Substitutions in a minibinder designed against a Uma2 family endonuclease

The starting design is a 65-residue minibinder that lays its second helix across strands, loops and a helical patch of its target, a Uma2 family endonuclease from Selenomonadaceae. All structures are computer models, and every effect on binding is predicted from them rather than measured.

Target sequence: MYAIQEDPKIELIQGREIAMSPASIKHILIQRNLSGILWQFLRGKKCQVLTEAEVIFDEDNHFIPDLIVVCDPDKIKKNNIDGAPDFIVEVLSPSTHRRDITIKKEIYEKYGVKEYWIISPKDEAIEVYILRNGKYELDNIYHHFDEEDWAALSKSEKAEQQLSLKISLYDDLEIQVKEIFE

Starting binder sequence: SLEELKARLEELKAFAESLIEATEDNDDGEARRFRKRMLRIIYILSLAIVKVERLIEEEEARRRQ

Backbone model:
Amino acid sequence: MYAIQEDPKIELIQGREIAMSPASIKHILIQRNLSGILWQFLRGKKCQVLTEAEVIFDEDNHFIPDLIVVCDPDKIKKNNIDGAPDFIVEVLSPSTHRRDITIKKEIYEKYGVKEYWIISPKDEAIEVYILRNGKYELDNIYHHFDEEDWAALSKSEKAEQQLSLKISLYDDLEIQVKEIFE
Amino acid sequence: SLEELKARLEELKAFAESLIEATEDNDDGEARRFRKRMLRIIYILSLAIVKVERLIEEEEARRRQ
């Protein structure tokens, strides 16, 4: 009897094989929290939320986003998603290369991913990009503040904060930012 | 010019990004709050850059007519 050691998952980014790093606990919690919120909301609805599913955009671009929402059932294959999901979330890790972030964003834009979030566990920030006229526009950046950080904000800084956000696909789902990061 | 305005906004955005990078290893509450303020500035600059880009596109479209 031998111990099974899992191989790292591999992304193909413009033809280059990139091994995925192990996720930190905070990364895992953010992914779980968002997945749980979406799973609960999507029960009985058309769209599927998936974590760590392989998405095949073309022969050179096979990505494994932390979280996706797919509304077209024809895209869901046995072992992968064929084509662009409607919504993608990437949670940053220490090994994330800026070049790969830029390339992934360009590919998502090219293939028509309607909304894309980049989540920083370290800075507790969510960058929201929305596809408008074929181009991503930065719609907002949301922050979570723990009790200490919140108390240190001025009155005007507190007034500027948006403590909840919505996904453009669902105008009846409001997500508290703290629920993603706690 | 609109192109010069865009370039200056992009320089300011890049500078704010560099301040985030320069402080990334500091986990003090003050440093974290500083980086969050820089991210807010980056957001505002990004909105301004998009608006300027649209104005440039409109100006180019007018010249082609």
């Amino acid at each position: 009897m031998y111990a099974i050691q899992e191989d790292p998952k591999i992304e193909l980014i413009q033809g280059r094989e990139i091994a995925m790093s192990p996720a930190s606990i905070k990364h895992i919690l953010i992914q779980r929290n968002l997945s749980g919120i979406l799973w609960q909301f999507l029960r009985g609805k058309k769209c599927q939320v998936l974590t760590e599913a392989e998405v095949i955009f073309d022969e050179d671009n096979h990505f494994i986003p932390d979280l996706i929402v797919v509304c077209d059932p024809d895209k869901i294959k046995k072992n992968n998603i064929d084509g662009a999901p409607d919504f993608i979330v990437e949670v940053l890790s220490p090994s994330t290369h800026r070049r790969d972030i830029t390339i992934k964003k360009e590919i998502y834009e090219k293939y028509g991913v309607k909304e894309y979030w980049i989540i920083s566990p370290k800075d507790e920030a969510i960058e929201v990009y929305i596809l408008r006229n074929g181009k991503y526009e930065l719609d907002n950046i949301y922050h979570h503040f723990d009790e200490e950080d919140w108390a240190a904000l001025s009155k005007s800084e507190k007034a500027e904060q948006q403590l909840s956000l919505k996904i453009s696909l669902y105008d009846d789902l409001e997500i508290q930012v703290k629920e993603i990061f706690e | 010019s609109l192109e010069e305005l865009k370039a200056r906004l992009e320089e300011l955005k890049a500078f704010a990004e560099s301040l985030i990078e320069a402080t990334e290893d500091n986990d003090d509450g003050e440093a974290r709050r500083f980086r969050k303020r820089m991210l807010r500035i980056i957001y505002i600059l990004s909105l301004a850059i998009v608006k300027v880009e649209r104005l440039i596109e409109e100006e180019e479209a007018r010249r082609r007519q």

Early in the binder's second helix, basic side chains meet acidic ones on the target: Arg32, Arg33 and Lys36 form salt bridges with target Asp149, Arg35 with Asp123, and Arg37 with Glu157. Further along, binder Leu39 rests against target His143, Tyr43 covers the target strand from Leu138 to Ile141, and Arg54 pairs with target Glu137. Each variant is built on, and compared with, the best design so far, called the template.

The first variant, D25R in the loop between the binder's helices, is expected to bind about as well as the starting design, which remains the template. Aspartate and arginine both only graze target Lys122, which may be why reversing the charge matters so little.

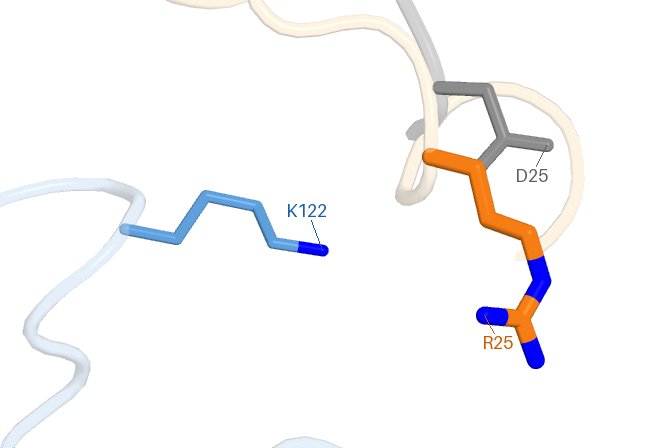
D25R near target Lys122, with the old side chain in gray, the new one in orange and the target in blue. In every panel, a dashed line is a polar contact in that particular model; the text goes by what most predictions agree on, which may be fewer bonds.

With R33I, in the second helix, the design is expected to be a stronger binder. Arg33 lies against target Asp149 and Ala152 and forms a salt bridge with the aspartate. Isoleucine gives up that bridge but stays against Asp149 and reaches target Phe145. Nonpolar contact with this ring plausibly outweighs another charge pair with an aspartate that already has partners. R33I is carried forward.

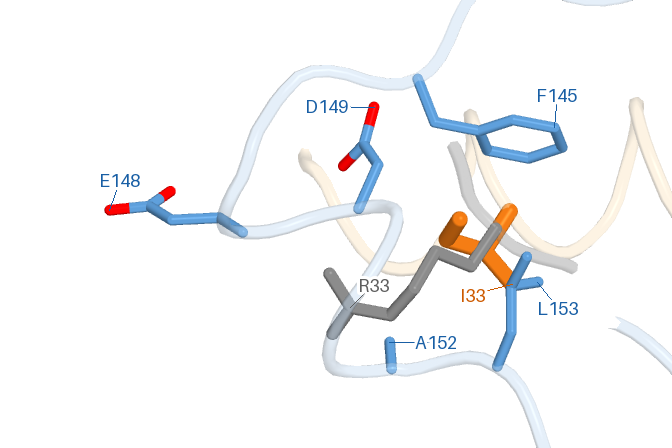
R33I among target Phe145, Asp149, Ala152 and Leu153.

I33H, at the same position, is expected to give a weaker binder. Whereas isoleucine sits against target Phe145 and Asp149, the histidine variant cannot be placed reliably on the target. A polar ring may suit this patch less well than a branched hydrocarbon, and Ile33 stays.

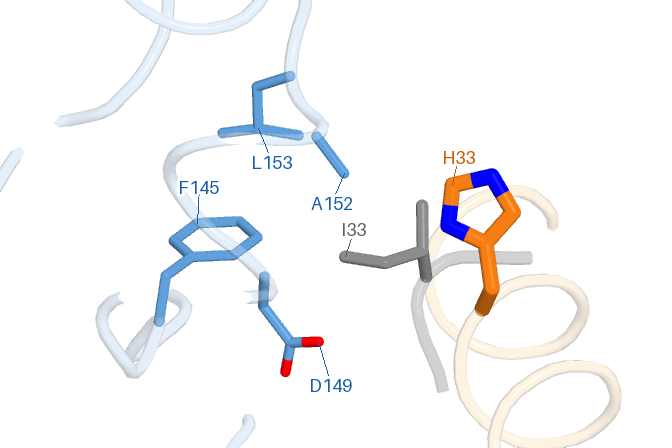
I33H with target Phe145, Asp149, Ala152 and Leu153.

Combining R32F and R37A is expected to make a much weaker binder. These helix substitutions remove the charges that pair with target Asp149 and Glu157, respectively, and no dependable bound arrangement emerges. Lost attraction to this acidic region is a likely cause, although the two effects cannot be separated. Both arginines are retained.

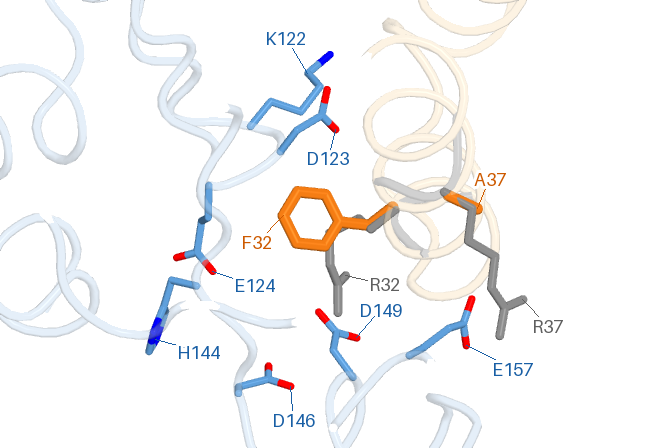
R32F and R37A, laid onto the template's pose, with target residues including Asp123, Asp146, Asp149 and Glu157.

The variant carrying E24R and K36H is expected to be a stronger binder. In the binder loop, Arg24 keeps the backbone hydrogen bond that Glu24 makes to target Lys122 and adds a bond to the backbone of target Pro94. In the helix, His36 loses the lysine's salt bridge with target Asp149 and its bond to the His144 backbone, but remains against target His143 and Phe145 and now hydrogen bonds to His143. Either substitution could account for the gain, and both enter the template.

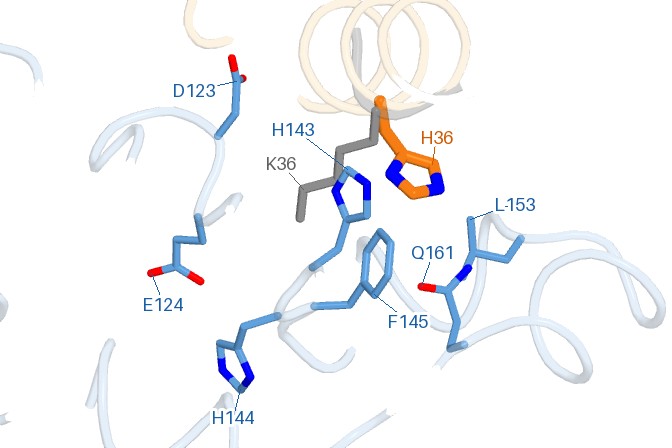
K36H with target residues including His143, His144 and Phe145.

R54E, toward the far end of the second helix, leaves expected binding essentially unchanged. The salt bridge with target Glu137 disappears, and the glutamate finds no lasting partner. Meanwhile, binder Arg40 trades a salt bridge with target Glu160 for a hydrogen bond to the backbone of target Ile141. The outlying charge pair appears dispensable, perhaps because water competes for it. The template keeps Arg54.

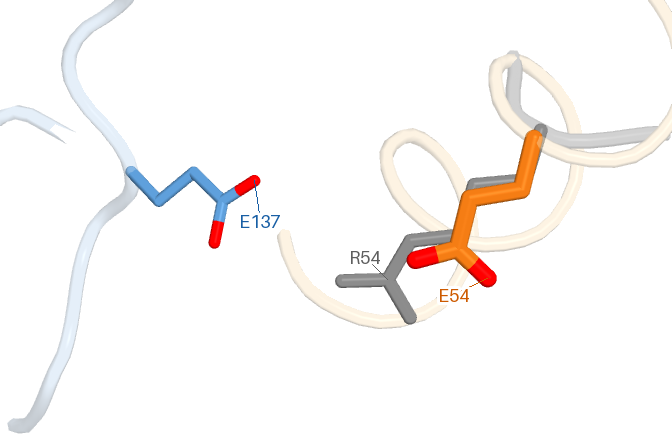
R54E beside target Glu137.

A much weaker binder is expected from R37Y. Tyrosine cannot reproduce the arginine's salt bridge with target Glu157, and the variant's position on the target becomes uncertain. As a lone substitution, it points to the importance of Arg37 more directly than the earlier pair containing R37A, with loss of positive charge the common feature. It is set aside.

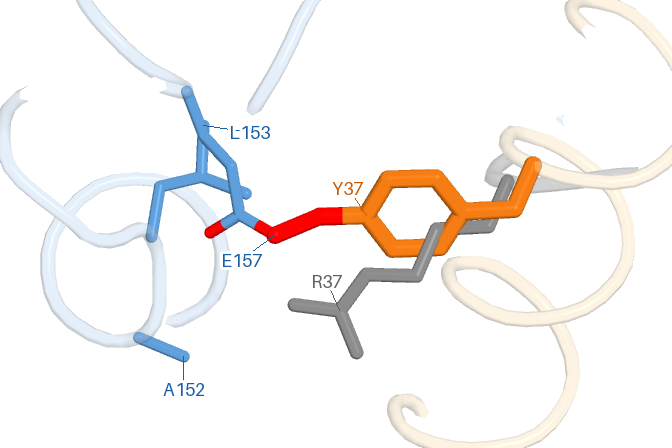
R37Y near target Ala152, Leu153 and Glu157.

Y43L, midway along the second helix, is expected to yield a stronger binder. Leucine keeps the tyrosine's contacts with target Leu138, Asn140 and Ile141 but loses those with Asp139, including a hydrogen bond to its backbone. Binder Arg40 again switches from target Glu160 to the Ile141 backbone, a shift that accompanies R54E without net benefit. The smaller aliphatic side chain may simply sit better on the strand, though the contacts do not establish this. Leu43 joins the template.

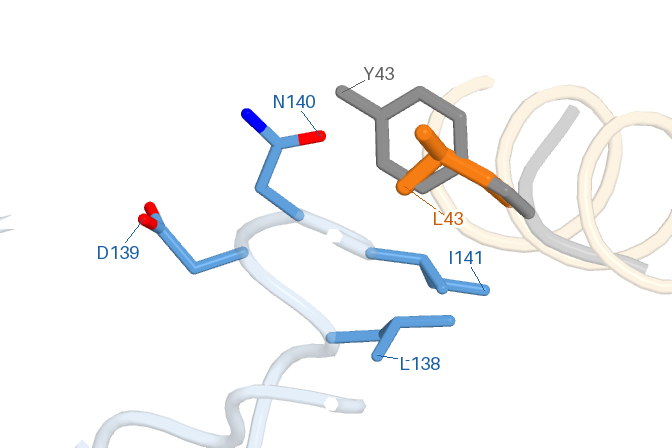
Y43L over target Leu138, Asp139, Asn140 and Ile141.

Together, D25L and R35P are expected to produce a far weaker binder. In the template, Asp25 only brushes target Lys122, while Arg35 lies against target Asp123 in a salt bridge; the variant has no trustworthy placement. Proline is the likelier cause, since it removes the charge and tends to disrupt helices, but it is not tested alone. Neither substitution is kept.

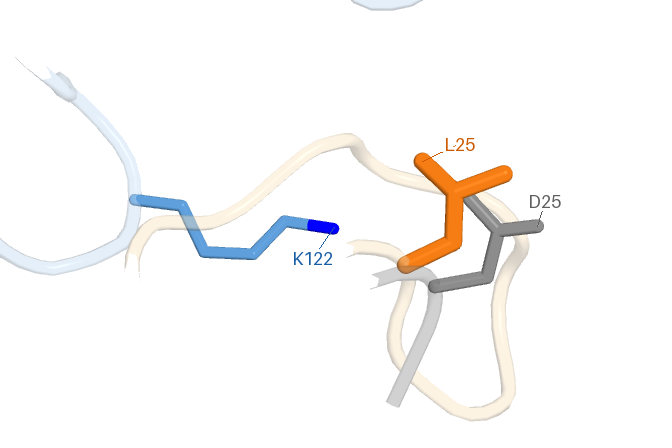
D25L near target Lys122, with the variant laid onto the template's pose.

The L39R variant is expected to be a stronger binder. Leu39, in the second helix, touches target Ile141 and His143. Arginine preserves these contacts, extends to target Ala125 and Asp123, and forms salt bridges with Asp123 and Glu127. Its long aliphatic stem seems to do the work of leucine while its charged tip reaches acidic groups that leucine cannot engage. L39R is carried forward.

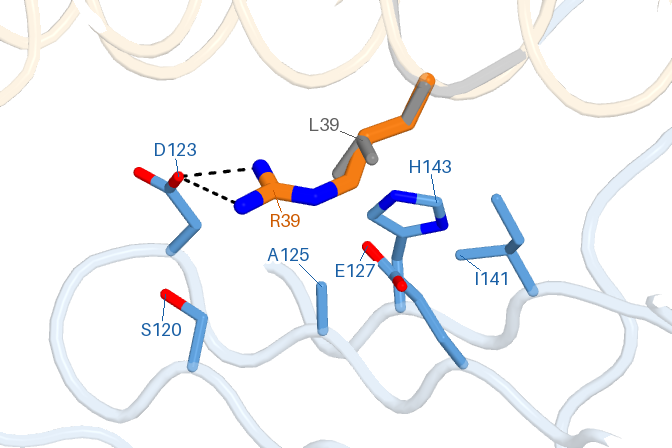
L39R among target Asp123, Ala125, Glu127, Ile141 and His143.

When R39P is paired with L43Y, a much weaker binder is expected. Proline cannot supply the salt bridges with target Asp123 and Glu127 and may distort the helix, while position 43 returns to the less favored tyrosine opposite target Leu138, Asn140 and Ile141. Both could contribute, but the modelled complex is too uncertain to reveal new contacts. The template is unchanged.

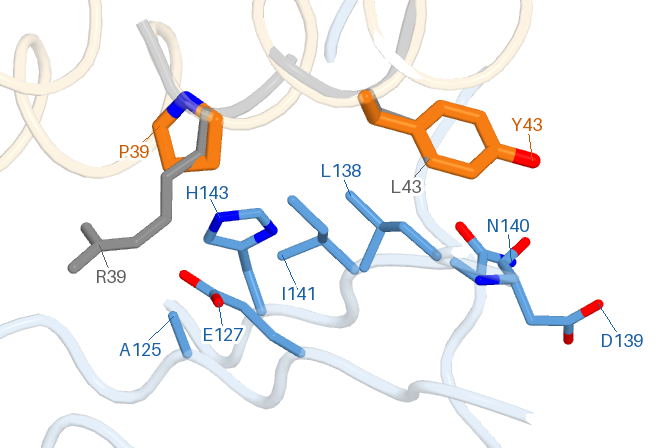
R39P and L43Y, laid onto the template's pose, with target residues including Glu127, Leu138, Ile141 and His143.

R32K is expected to make the design a far weaker binder. Arg32 forms a salt bridge with target Asp149, and although lysine preserves the charge, the variant settles into no convincing position. Charge alone therefore seems insufficient here; arginine's longer reach and broad, flat hydrogen-bonding group may be needed. Arg32 stays.

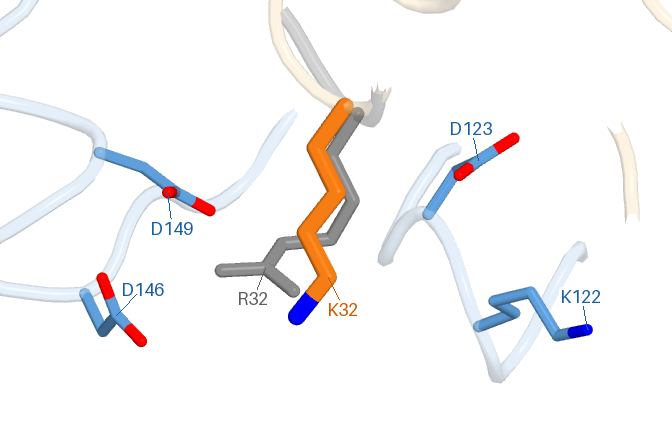
R32K, laid onto the template's pose, with target Lys122, Asp123, Asp146 and Asp149.

For R35W, the expectation is a much weaker binder. Tryptophan lies against target Lys122 and Asp123 but cannot form the arginine's salt bridge with the latter. Elsewhere, binder His36 gains a hydrogen bond to target Gln161, while binder Arg24 and Arg40 lose theirs to the backbones of target Pro94 and Ile141. Added bulk apparently fails to replace the charge pair and may unsettle other parts of the interface. Arg35 is retained.

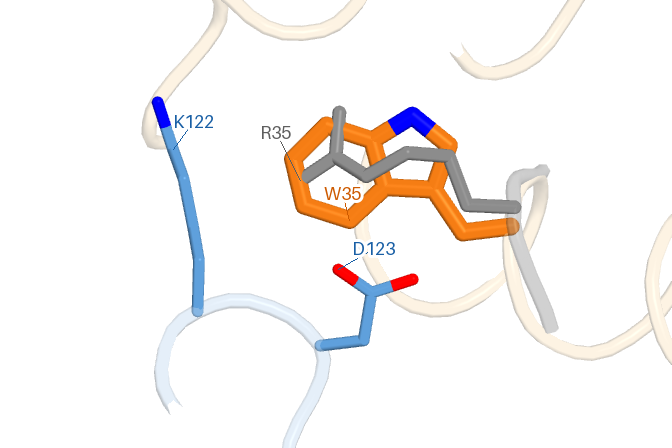
R35W beside target Lys122 and Asp123.

The variant with A14D and D25E is expected to bind about as well as the template. Ala14, in the first helix, makes only glancing contact with target Arg98, and aspartate establishes no stable interaction despite its complementary charge. Glu25, like Asp25, merely skims target Lys122. Both positions seem marginal to the interface, and neither substitution is adopted.

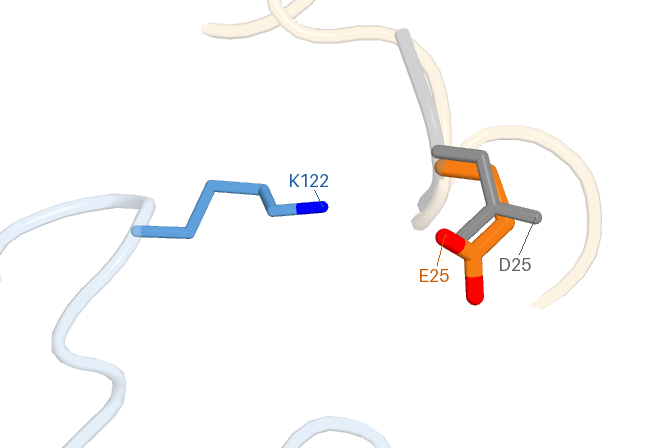
D25E near target Lys122.

R24E together with E53Q is expected to give neither a stronger nor a weaker binder. Glu24 retains the backbone hydrogen bond to target Lys122 but not the bond to Pro94, and Gln53 loses the glutamate's salt bridge with target Lys135. Binder Arg54 also parts from target Glu137, while binder Glu21 gains a salt bridge with target Arg98, which may compensate. The result hints that His36 matters more than Arg24 in their earlier joint gain, without isolating it. The template stands.

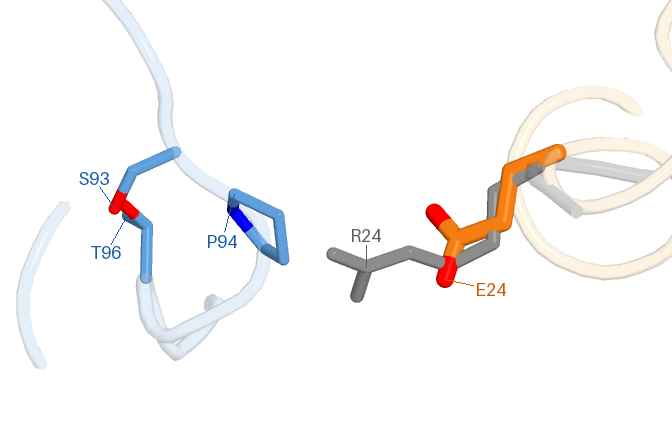
R24E near target Ser93, Pro94 and Thr96.

A48I brings no appreciable change in expected binding. Neither alanine nor isoleucine at this second-helix position stays in contact with the target. The salt bridge between binder Arg54 and target Glu137 is again lost without evident cost, and Ala48 remains.

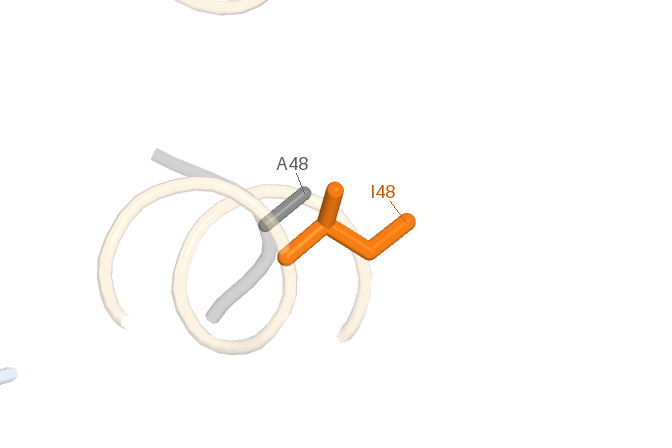
A48I, with no target residue close enough to be drawn.

With I33H and R39N, the design is expected to be a much weaker binder. Ile33 contacts target Phe145, Asp149 and Ala152, whereas histidine leaves Phe145 and Asp149 and lies against Ala152 and Leu153. Asn39 still touches target Ile141 and His143 but, being short and neutral, loses Ala125 and the salt bridges with Asp123 and Glu127. Earlier single substitutions at these positions suggest that both losses contribute, and neither change is kept.

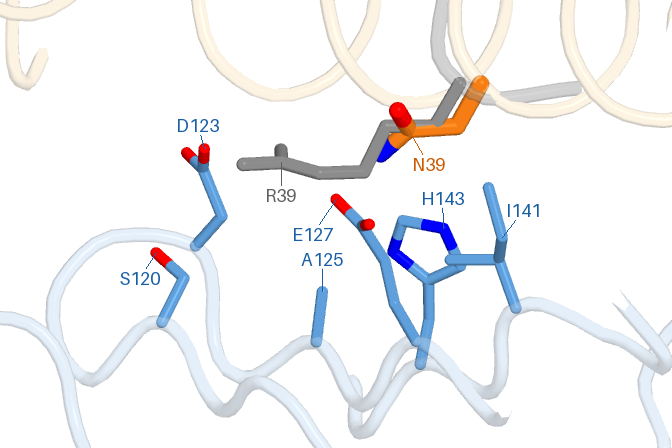
R39N among target Asp123, Ala125, Glu127, Ile141 and His143.

The best design overall is the template established by L39R, which carries E24R, R33I, K36H, L39R and Y43L. It is expected to be a much stronger binder than the starting design, and its interface is modelled with confidence.

Final binder sequence: SLEELKARLEELKAFAESLIEATRDNDDGEARIFRHRMRRIILILSLAIVKVERLIEEEEARRRQ

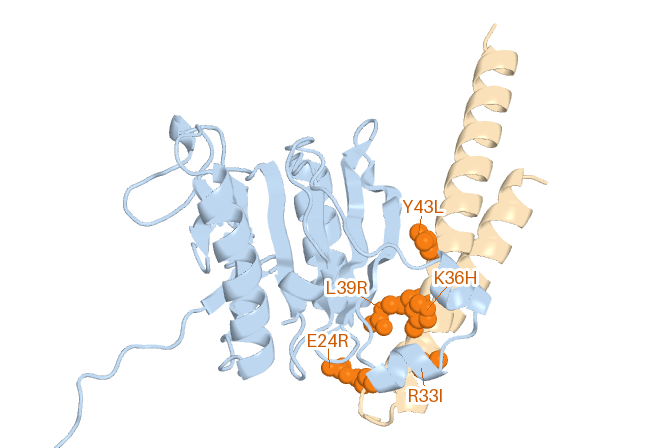
The final complex, with the target in pale blue, the binder in pale orange and side chains that differ from the start as orange spheres.

For this target, the predictions favor a helix that presents arginines to the acidic surface: binder Arg32 to target Asp149, Arg35 to Asp123, Arg37 to Glu157, and Arg39 to both Asp123 and Glu127. Alongside these charges, they favor aliphatic side chains, with binder Ile33 against target Phe145 and binder Leu43 on the strand bearing Leu138 and Ile141. Binder His36 fits against target His143 and Phe145, although its benefit is seen only together with Arg24. Binder positions 14, 24, 25, 48, 53 and 54 appear more tolerant of the substitutions tried. The predictions disfavor replacing the central arginines, even with lysine at position 32 or large aromatics at 35 and 37. They also argue against histidine at 33, tyrosine at 43 and, on the evidence of paired substitutions, proline within the binding helix.